Student: The target is an Hsp20/alpha crystallin family protein from Candidatus Lokiarchaeota, and the binder is a nanobody; each chain is numbered straight through from its first residue.
Target sequence: MALVENEKSKAMQESKTKEEQDEVYYRVFPDMRRRINYEDKKIFIEVSLPGVKKENITLKVLPTWFHLIGRRGHMEYSANQAFGAEVVPEKTKAKYDNGLLEITAYIRDPMDDAKEISL
Starting binder sequence: QVQLQESGGGLVQAGGSLRLSCAASGYTTSSWAYGWYRQAPGKEREFVAAITGSGRTDYADSVKGRFTISRDNAKNTVYLQMNSLKPEDTAVYYCAANTLSEYMKEYWGQGTQVTVSS

Computed backbone of the complex, before any changes:
Amino acid sequence: MALVENEKSKAMQESKTKEEQDEVYYRVFPDMRRRINYEDKKIFIEVSLPGVKKENITLKVLPTWFHLIGRRGHMEYSANQAFGAEVVPEKTKAKYDNGLLEITAYIRDPMDDAKEISL
Amino acid sequence: QVQLQESGGGLVQAGGSLRLSCAASGYTTSSWAYGWYRQAPGKEREFVAAITGSGRTDYADSVKGRFTISRDNAKNTVYLQMNSLKPEDTAVYYCAANTLSEYMKEYWGQGTQVTVSS
């Protein structure tokens, strides 16, 4: 899967043709896996970002979607993905070690916003 | 393979409206999620709107209240209704789709140009 995406991304990328003239810029979709644990209301996402330094990773999270960029030299890993369920962005956690990004997202429980009405 | 084709772009006056379409061909399911992104010259591509298989939506703050994403599963088509357009909405608009499988994938269209003149 990643091999096909990687080759197509490489071929299809309009690398930054604007001001940045010194380097070839390739965008690649990283290898990634999603696993949902409905009992714990968690979504685990593992992303392979070989050779990317932690400070060059950007992860933005919305209730249904996340955006990931990891830059390494002339290469940019880029993913724009749905979680598969509505999550709570403020609870989302990420851990990065040796090229593996582990994202833990927490599925929203509607009762978290419930208010008890006094009688 | 899945292919996405955007249409509906064009030139429009500020304050006007456009409706973009993204037709998906190949194998898709109603559980897939779709998003709209845009890229202006000299800028990074940015998120515009997304819709899940269940119909939940998200929007960038800059378009909230003006843009509406919707889907028609019978036609395998996702729409972006753009109202009250501003010159800063000028960009190439891209459609993206996610399969939501364990081994995640995303597909991208080729883009459609939207130009908003003042």
The structures and the effects discussed here are all model predictions, and none has been checked by experiment. What happens to affinity for the target when E106K, near the end of CDR3, is introduced into the binder?

Tutor: Predicted affinity falls, and by a large margin. In the parent sequence, E106 lies against the target's F29 and N80, and its side chain hydrogen-bonds to Q81 and to the backbone of N80. With K106 the model finds no placement it trusts, so there are no new contacts to read. A likely reason is that a positively charged lysine is a poor stand-in for a negatively charged glutamate that hydrogen-bonds here. The parent sequence stays as it is.

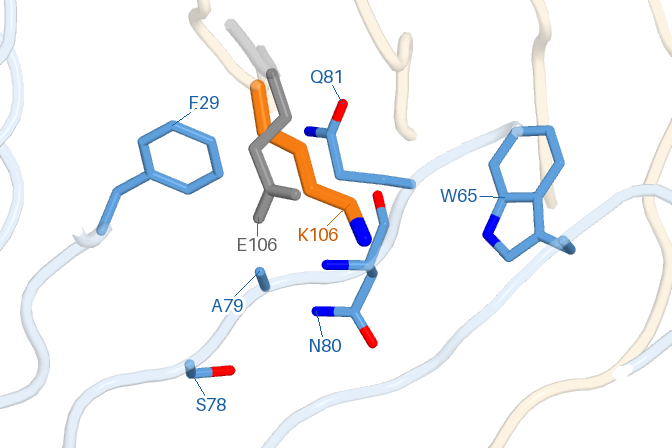
Close-up of E106K laid onto the earlier design's pose, with the old side chain in gray, the new one in orange and target residues including F29, N80 and Q81 in blue. Dashes in these pictures mark polar contacts in a single prediction; the discussion ignores those that don't recur across predictions.

Student: Next is a triple variant, D58L+N98F+E106R, which touches CDR2 once and CDR3 twice. Does it favour binding or disfavour it?

Tutor: It disfavours it strongly, according to the predictions. Before the change, D58 packs on the target's L62 and hydrogen-bonds to T64, through both that residue's side chain and its backbone. N98 packs on W65 and Q81 and hydrogen-bonds to the backbone of N80 and A82. E106 makes the contacts we have just met. All three polar side chains are replaced at once, and the complex is no longer modelled with confidence. Losing that much hydrogen bonding may be the cause, but the variant can't say which substitution matters most. The parent sequence is unchanged.

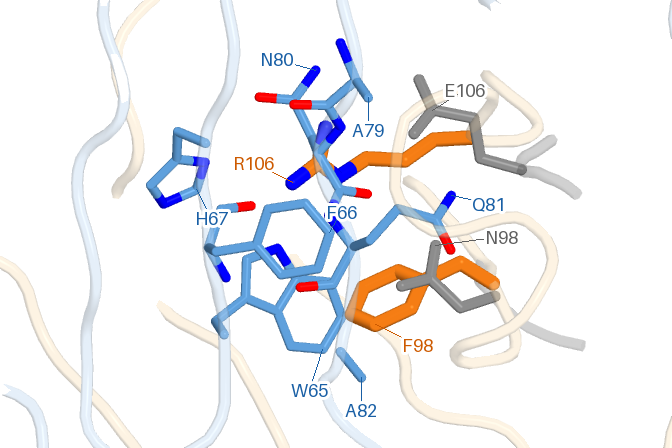
Close-up of N98F and E106R laid onto the earlier design's pose, near the target's W65, N80, Q81 and A82.

Student: Is E102T, in the middle of CDR3, harmful or helpful to the complex with the target?

Tutor: Neither; it is predicted to be roughly neutral. E102 forms a salt bridge with the target's R33, and its backbone pairs with the backbone of R34. Threonine has no charge, so the salt bridge goes, but the backbone pairing stays. The inference is that the pairing matters more here than the charge. With no gain to carry forward, E102 remains in the parent sequence.

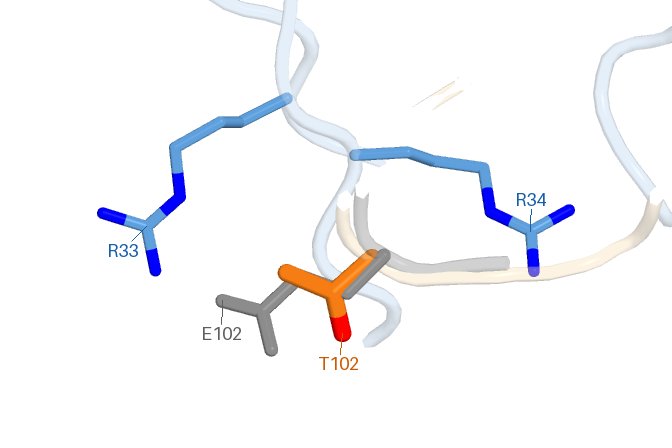
Close-up of E102T beside the target's R33 and R34.

Student: Does Y34R+D58G+E106L, with one substitution in each CDR, weaken or strengthen binding to the target?

Tutor: The prediction is that it weakens binding greatly. Y34, in CDR1, only grazes the target's W65 to begin with. D58 and E106 have more to lose: glycine has no side chain to reach L62 or T64, and leucine cannot hydrogen-bond to N80 or Q81 as glutamate does. Again the model gives no dependable placement. Those two losses are a plausible explanation, though the three effects can't be separated. The parent sequence carries on unaltered.

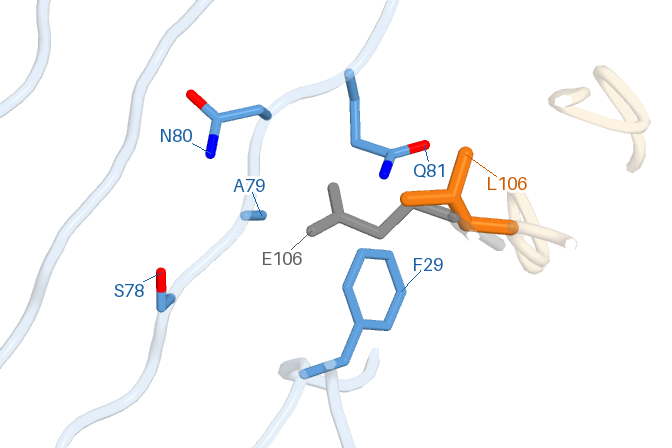
Close-up of E106L with the target's F29, A79, N80 and Q81.

Student: Predict the direction in which Y103K, another CDR3 substitution, shifts affinity for the target.

Tutor: Upward; affinity likely rises. The contacts don't explain why. Y103 packs on the target's R33, whereas K103 sits near that same arginine with a matching positive charge, which looks unfavourable on paper. Still, the variant is predicted to be plainly better, so K103 enters the parent sequence.

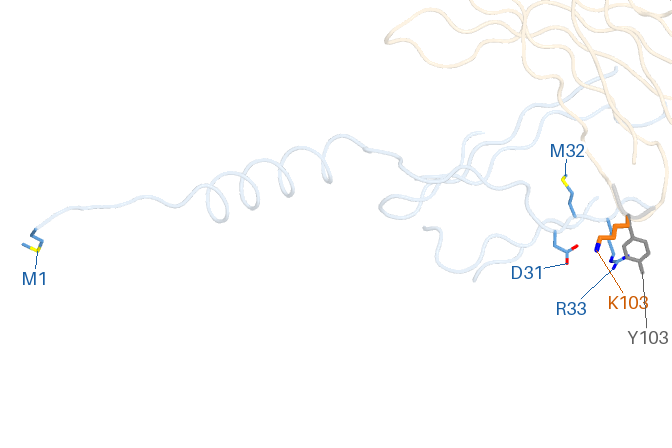
Close-up of Y103K near the target's D31, M32 and R33.

Student: Starting from that new parent, what happens to affinity when T29S+Y34V+K105D is introduced? The first two are in CDR1 and the third is in CDR3.

Tutor: Affinity is predicted to rise again, by a clear step. Oddly, the substituted positions keep the contacts they had. Residue 29 has no steady contact with the target, residue 34 still only brushes W65, and residue 105 still hydrogen-bonds to Q81 through its own backbone. The differences lie elsewhere: Y37 gains a hydrogen bond to H67 and E106 gains one to N80, while N98 no longer packs on W65. Those gains may help, but no single substitution can take the credit. All three join K103 in the parent sequence.

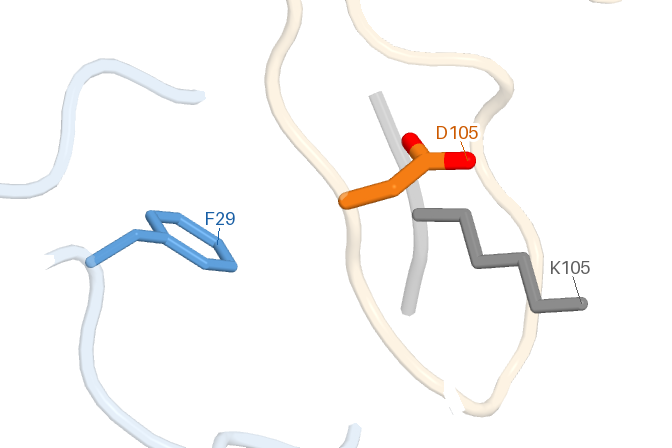
Close-up of K105D, with the target's F29 drawn.

Student: Does G35S+S101H+E106R favour binding or disfavour it?

Tutor: It is expected to disfavour it, severely. G35 and S101 make only slight contact, with the target's W65 and R34 respectively. E106 is far busier: it packs on F29, A79 and N80 and hydrogen-bonds to N80 and Q81. The model can't place this variant reliably. Swapping the negative glutamate for a positive arginine is a reasonable suspect, given how E106K fares alone, but the other two changes aren't cleared. The parent sequence stands.

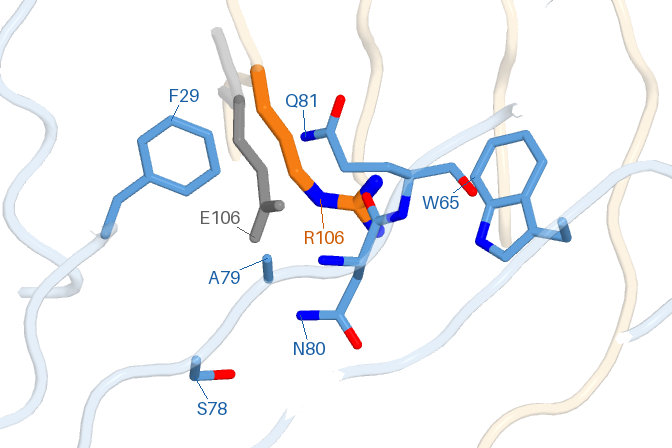
Close-up of E106R laid onto the earlier design's pose, with the target's F29, A79, N80 and Q81.

Student: Is D105V harmful or helpful to the complex with the target?

Tutor: Neither; the predicted effect is close to nil. D105 reaches Q81 through its backbone, and V105 does the same. M104 next door loses its packing on the target's I45, with no visible cost. Since the contact doesn't depend on the side chain, it makes sense that an acidic residue and a greasy one perform alike. D105 is kept.

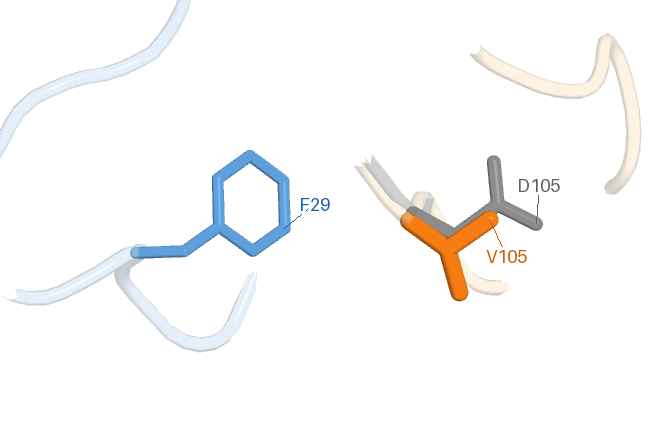
Close-up of D105V, with the target's F29 drawn.

Student: Does M104W+D105V+E106Y, three neighbours in CDR3, weaken or strengthen binding?

Tutor: It weakens it heavily in the predictions. M104 is a central contact: its backbone pairs with that of the target's M32, and its side chain packs among M32, R33, R34, I45, F66 and Q81. E106 holds on to F29, N80 and Q81. No trustworthy placement survives the change. D105V is neutral by itself, so suspicion falls on the two large aromatic replacements, perhaps because they are too bulky, but nothing here tells them apart. The parent sequence is retained.

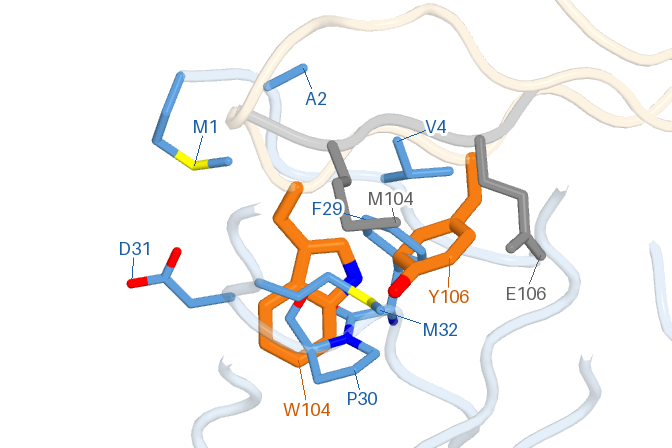
Close-up of M104W and E106Y laid onto the earlier design's pose, near the target's F29, D31 and M32.

Student: Predict the direction in which V34Y+S101G+K103N shifts affinity for the target.

Tutor: Downward; affinity likely drops a long way. In the current parent sequence, K103 forms a salt bridge with the target's D31 while sitting close to the like-charged R33. N103 instead hydrogen-bonds to R33 and packs on it, but the bridge to D31 is gone. Residues 34 and 101 still make only light contact. Elsewhere, Y37 loses its hydrogen bond to H67 and L100 its packing on R34. The lost charge pair is a fair suspect, though the variant doesn't isolate it. Nothing is carried forward.

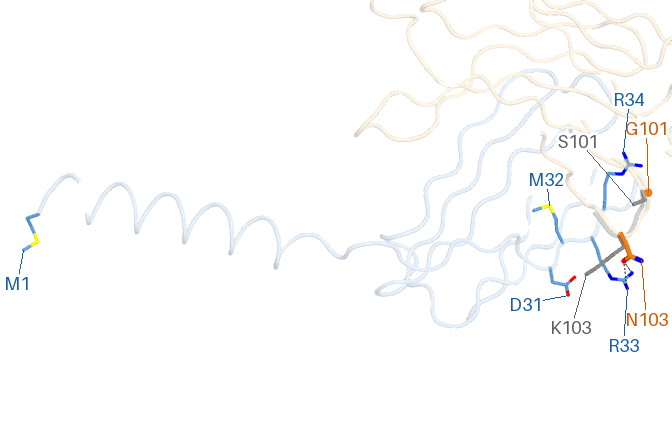
Close-up of S101G and K103N around the target's D31, M32, R33 and R34.

Student: What happens to affinity when K103Y alone is introduced, restoring the original tyrosine?

Tutor: Affinity is predicted to fall, plainly though not drastically. Y103 packs on R33 again but has no charge with which to hold D31, and M104 loses its contact with I45. This agrees with the earlier gain from Y103K, now in a different sequence background. The salt bridge to D31 is the likeliest reason for the drop. K103 stays.

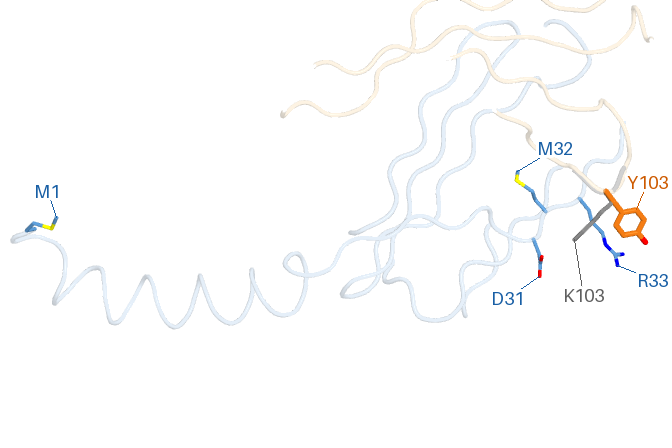
Close-up of K103Y near the target's D31 and R33.

Student: Does I51L+L100V+Y107F favour binding or disfavour it? These look like gentle changes, one in CDR2 and two in CDR3.

Tutor: It is modelled as disfavouring it, by a plain margin. Residue 51 barely meets W65 either way, and residue 107 has no steady contact with the target. V100 keeps the backbone hydrogen bond to R34 but gives up L100's packing on R34, A82 and G84. Y37 also loses its hydrogen bond to H67. The contacts don't settle which change is responsible, so it is safest to leave the cause open. The parent sequence remains.

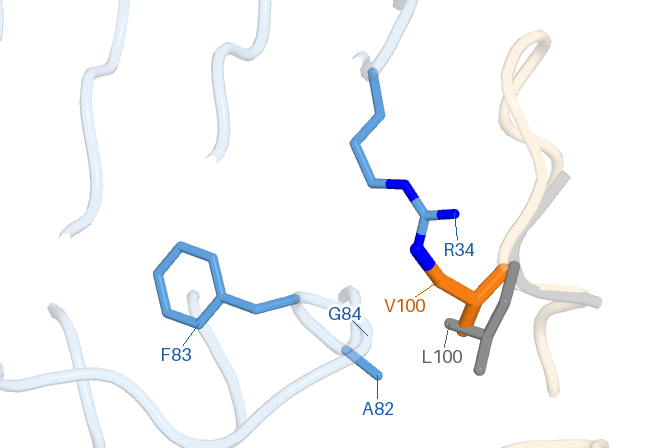
Close-up of L100V beside the target's R34, A82 and G84.

Student: Is N98V+K103I+M104Y, all in CDR3, harmful or helpful to the complex?

Tutor: Harmful, and the predicted loss is large. V98 packs on W65 and Q81 but can't make N98's hydrogen bond to the backbone of N80. I103 packs on R33 but loses the salt bridge to D31. Y104 actually adds contacts, with F29 and the backbone of A82, and keeps its backbone pairing with M32. So more contact at one position doesn't rescue the whole. The two lost polar interactions may account for the fall, but the shares are unknown. None of the three is adopted.

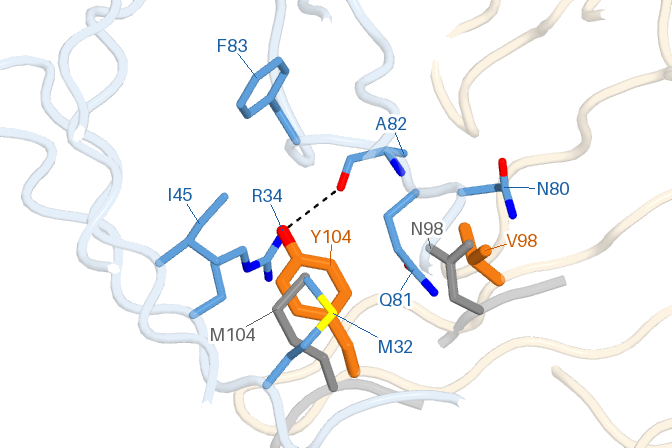
Close-up of N98V and M104Y among the target's M32, I45, N80, Q81 and A82.

Student: Does V34Y+M104P+E106D weaken or strengthen binding to the target?

Tutor: It weakens it, again by a wide predicted margin. P104 loses the backbone pairing with M32 and the packing on I45, F66 and Q81. D106 keeps only F29, losing every hydrogen bond E106 makes to N80 and Q81. Proline lacks the backbone hydrogen that such pairing commonly uses, and aspartate is one carbon shorter than glutamate, so either could plausibly do damage. The variant can't divide the blame, and the parent sequence holds.

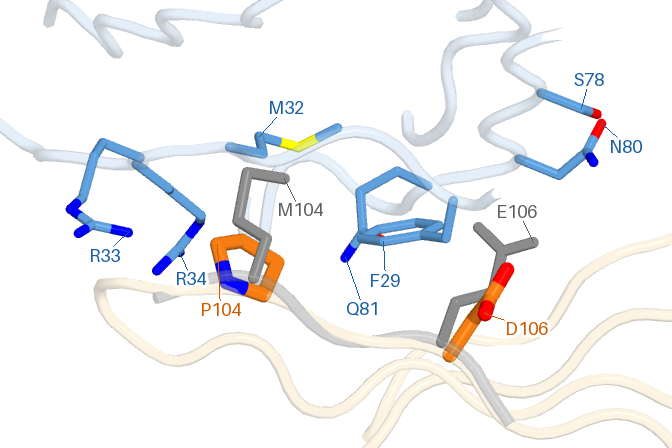
Close-up of M104P and E106D with the target's F29, M32, R33, N80 and Q81.

Student: Predict the direction in which R56G+E102T+E106Q shifts affinity.

Tutor: Downward; affinity likely drops sharply. R56, in CDR2, loses its salt bridge with the target's E86. T102 keeps the backbone pairing with R34, and E102T is neutral when tested alone in the starting sequence. Q106 still packs on F29 and hydrogen-bonds to the backbone of N80, but loses its hydrogen bonds to the side chains of N80 and Q81. Glutamine is nearly glutamate's size but uncharged, so the missing charge may matter. R56G remains a possible contributor. The parent sequence doesn't change.

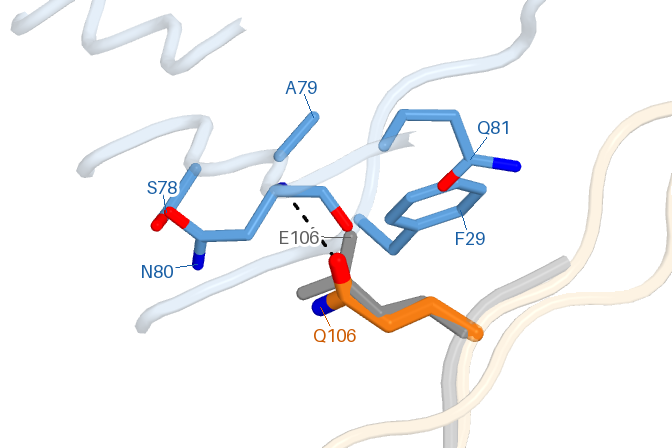
Close-up of E106Q, with the old binder laid onto the new pose, near the target's F29, N80 and Q81.

Student: What happens to affinity when S101L is introduced on its own?

Tutor: Affinity is predicted to hold steady. S101 scarcely meets R34, while L101 hydrogen-bonds to it through its backbone. Against that, E44 in the framework loses its salt bridge with the target's R71, and M104 loses I45. The gain and losses may simply offset one another. S101 stays in the parent sequence.

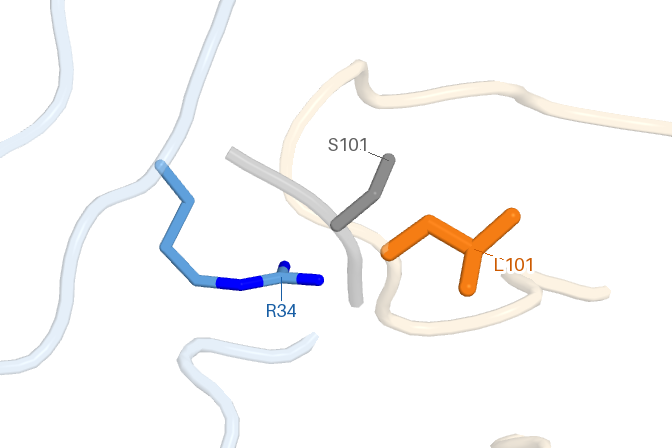
Close-up of S101L beside the target's R34.

Student: Does V34I+D105S+E106D favour binding or disfavour it?

Tutor: It disfavours it, with another large predicted drop. I34 touches W65 as lightly as V34 does, and S105 keeps the backbone hydrogen bond to Q81. D106 is the visible change: it packs on F29 but loses A79, N80 and all of E106's hydrogen bonds. K103 also loses its salt bridge with D31. The shorter acid probably can't do glutamate's job, although this remains a combined result. The parent sequence is kept.

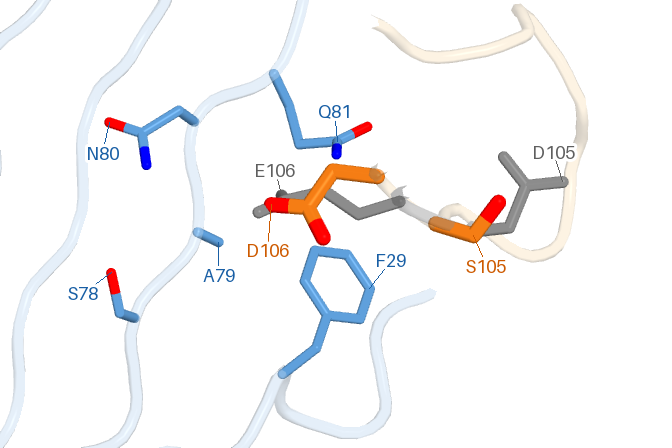
Close-up of D105S and E106D with the target's F29, A79, N80 and Q81.

Student: Is R56G+L100G+S101G harmful or helpful to the complex with the target?

Tutor: Helpful, by a plain predicted margin. That is surprising, because G56 gives up the salt bridge with E86, G100 gives up L100's packing, and E44 loses R71. Yet G100 keeps its backbone hydrogen bond to R34, G101 gains one, and F47 in the framework now packs on W65. Glycine's flexibility may let the loop fit more closely, but that is only an inference, and the three effects aren't separated. All three glycines enter the parent sequence.

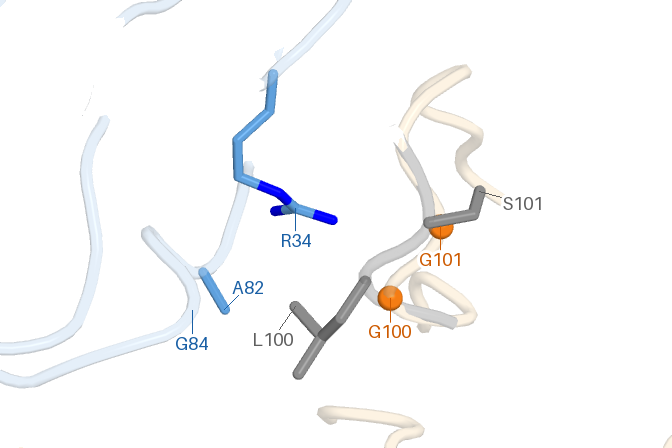
Close-up of L100G and S101G near the target's R34, A82 and G84.

Student: So where does the sequence end up?

Tutor: This last variant is the best overall. It carries T29S, Y34V, R56G, L100G, S101G, Y103K and K105D, and is predicted to bind far better than the starting sequence, in a confidently modelled complex.
Final binder sequence: QVQLQESGGGLVQAGGSLRLSCAASGYTSSSWAVGWYRQAPGKEREFVAAITGSGGTDYADSVKGRFTISRDNAKNTVYLQMNSLKPEDTAVYYCAANTGGEKMDEYWGQGTQVTVSS

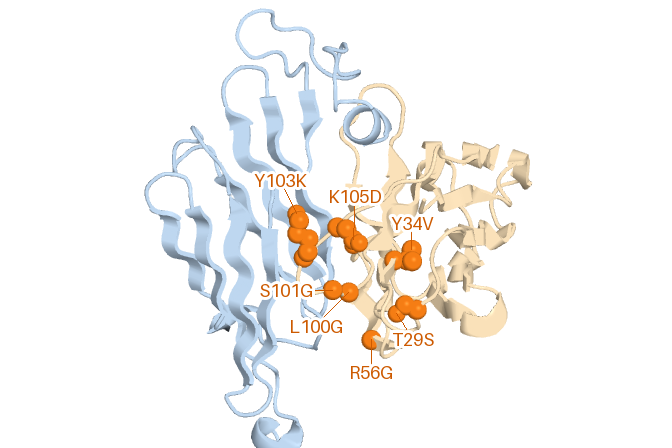
The whole final complex, with the target in pale blue, the binder in pale orange and the side chains that differ from the start as orange spheres.

Student: What, then, does this target want from a binder?

Tutor: The predictions favor a CDR3 that lies along two target strands, M32 to R34 and A79 to A82, with a few side chains doing specific work. Position 106 wants glutamate: K, R, L, Y, D and Q all appear in variants that fall far, though only lysine is tested alone. Position 103 wants a positive charge that can pair with D31; lysine beats tyrosine in both single comparisons, and N and I appear only in losing combinations.

Position 104 seems to suit methionine, which fills a mostly greasy patch while its backbone pairs with M32. W, Y and P there all come in losing groups, so that advice is less certain. The same caution applies to the polar residues N98 and D58, which hydrogen-bond around N80, A82 and T64.

Other positions work mainly through their backbones. Residue 102 tolerates threonine, 105 tolerates valine, and 101 tolerates leucine, each tested alone. Glycines at 100 and 101 are favored only as part of a trio with G56, which also suggests that the R56 salt bridge to E86 is dispensable in that setting. Around W65, L62 and H67, the binder's A33, Y37, F47 and A50 supply small and aromatic contacts; they are never varied, so keeping them is the cautious choice. Above all, avoid replacing E106 or giving up the charge at 103, and don't assume that more contacts mean a better predicted binder.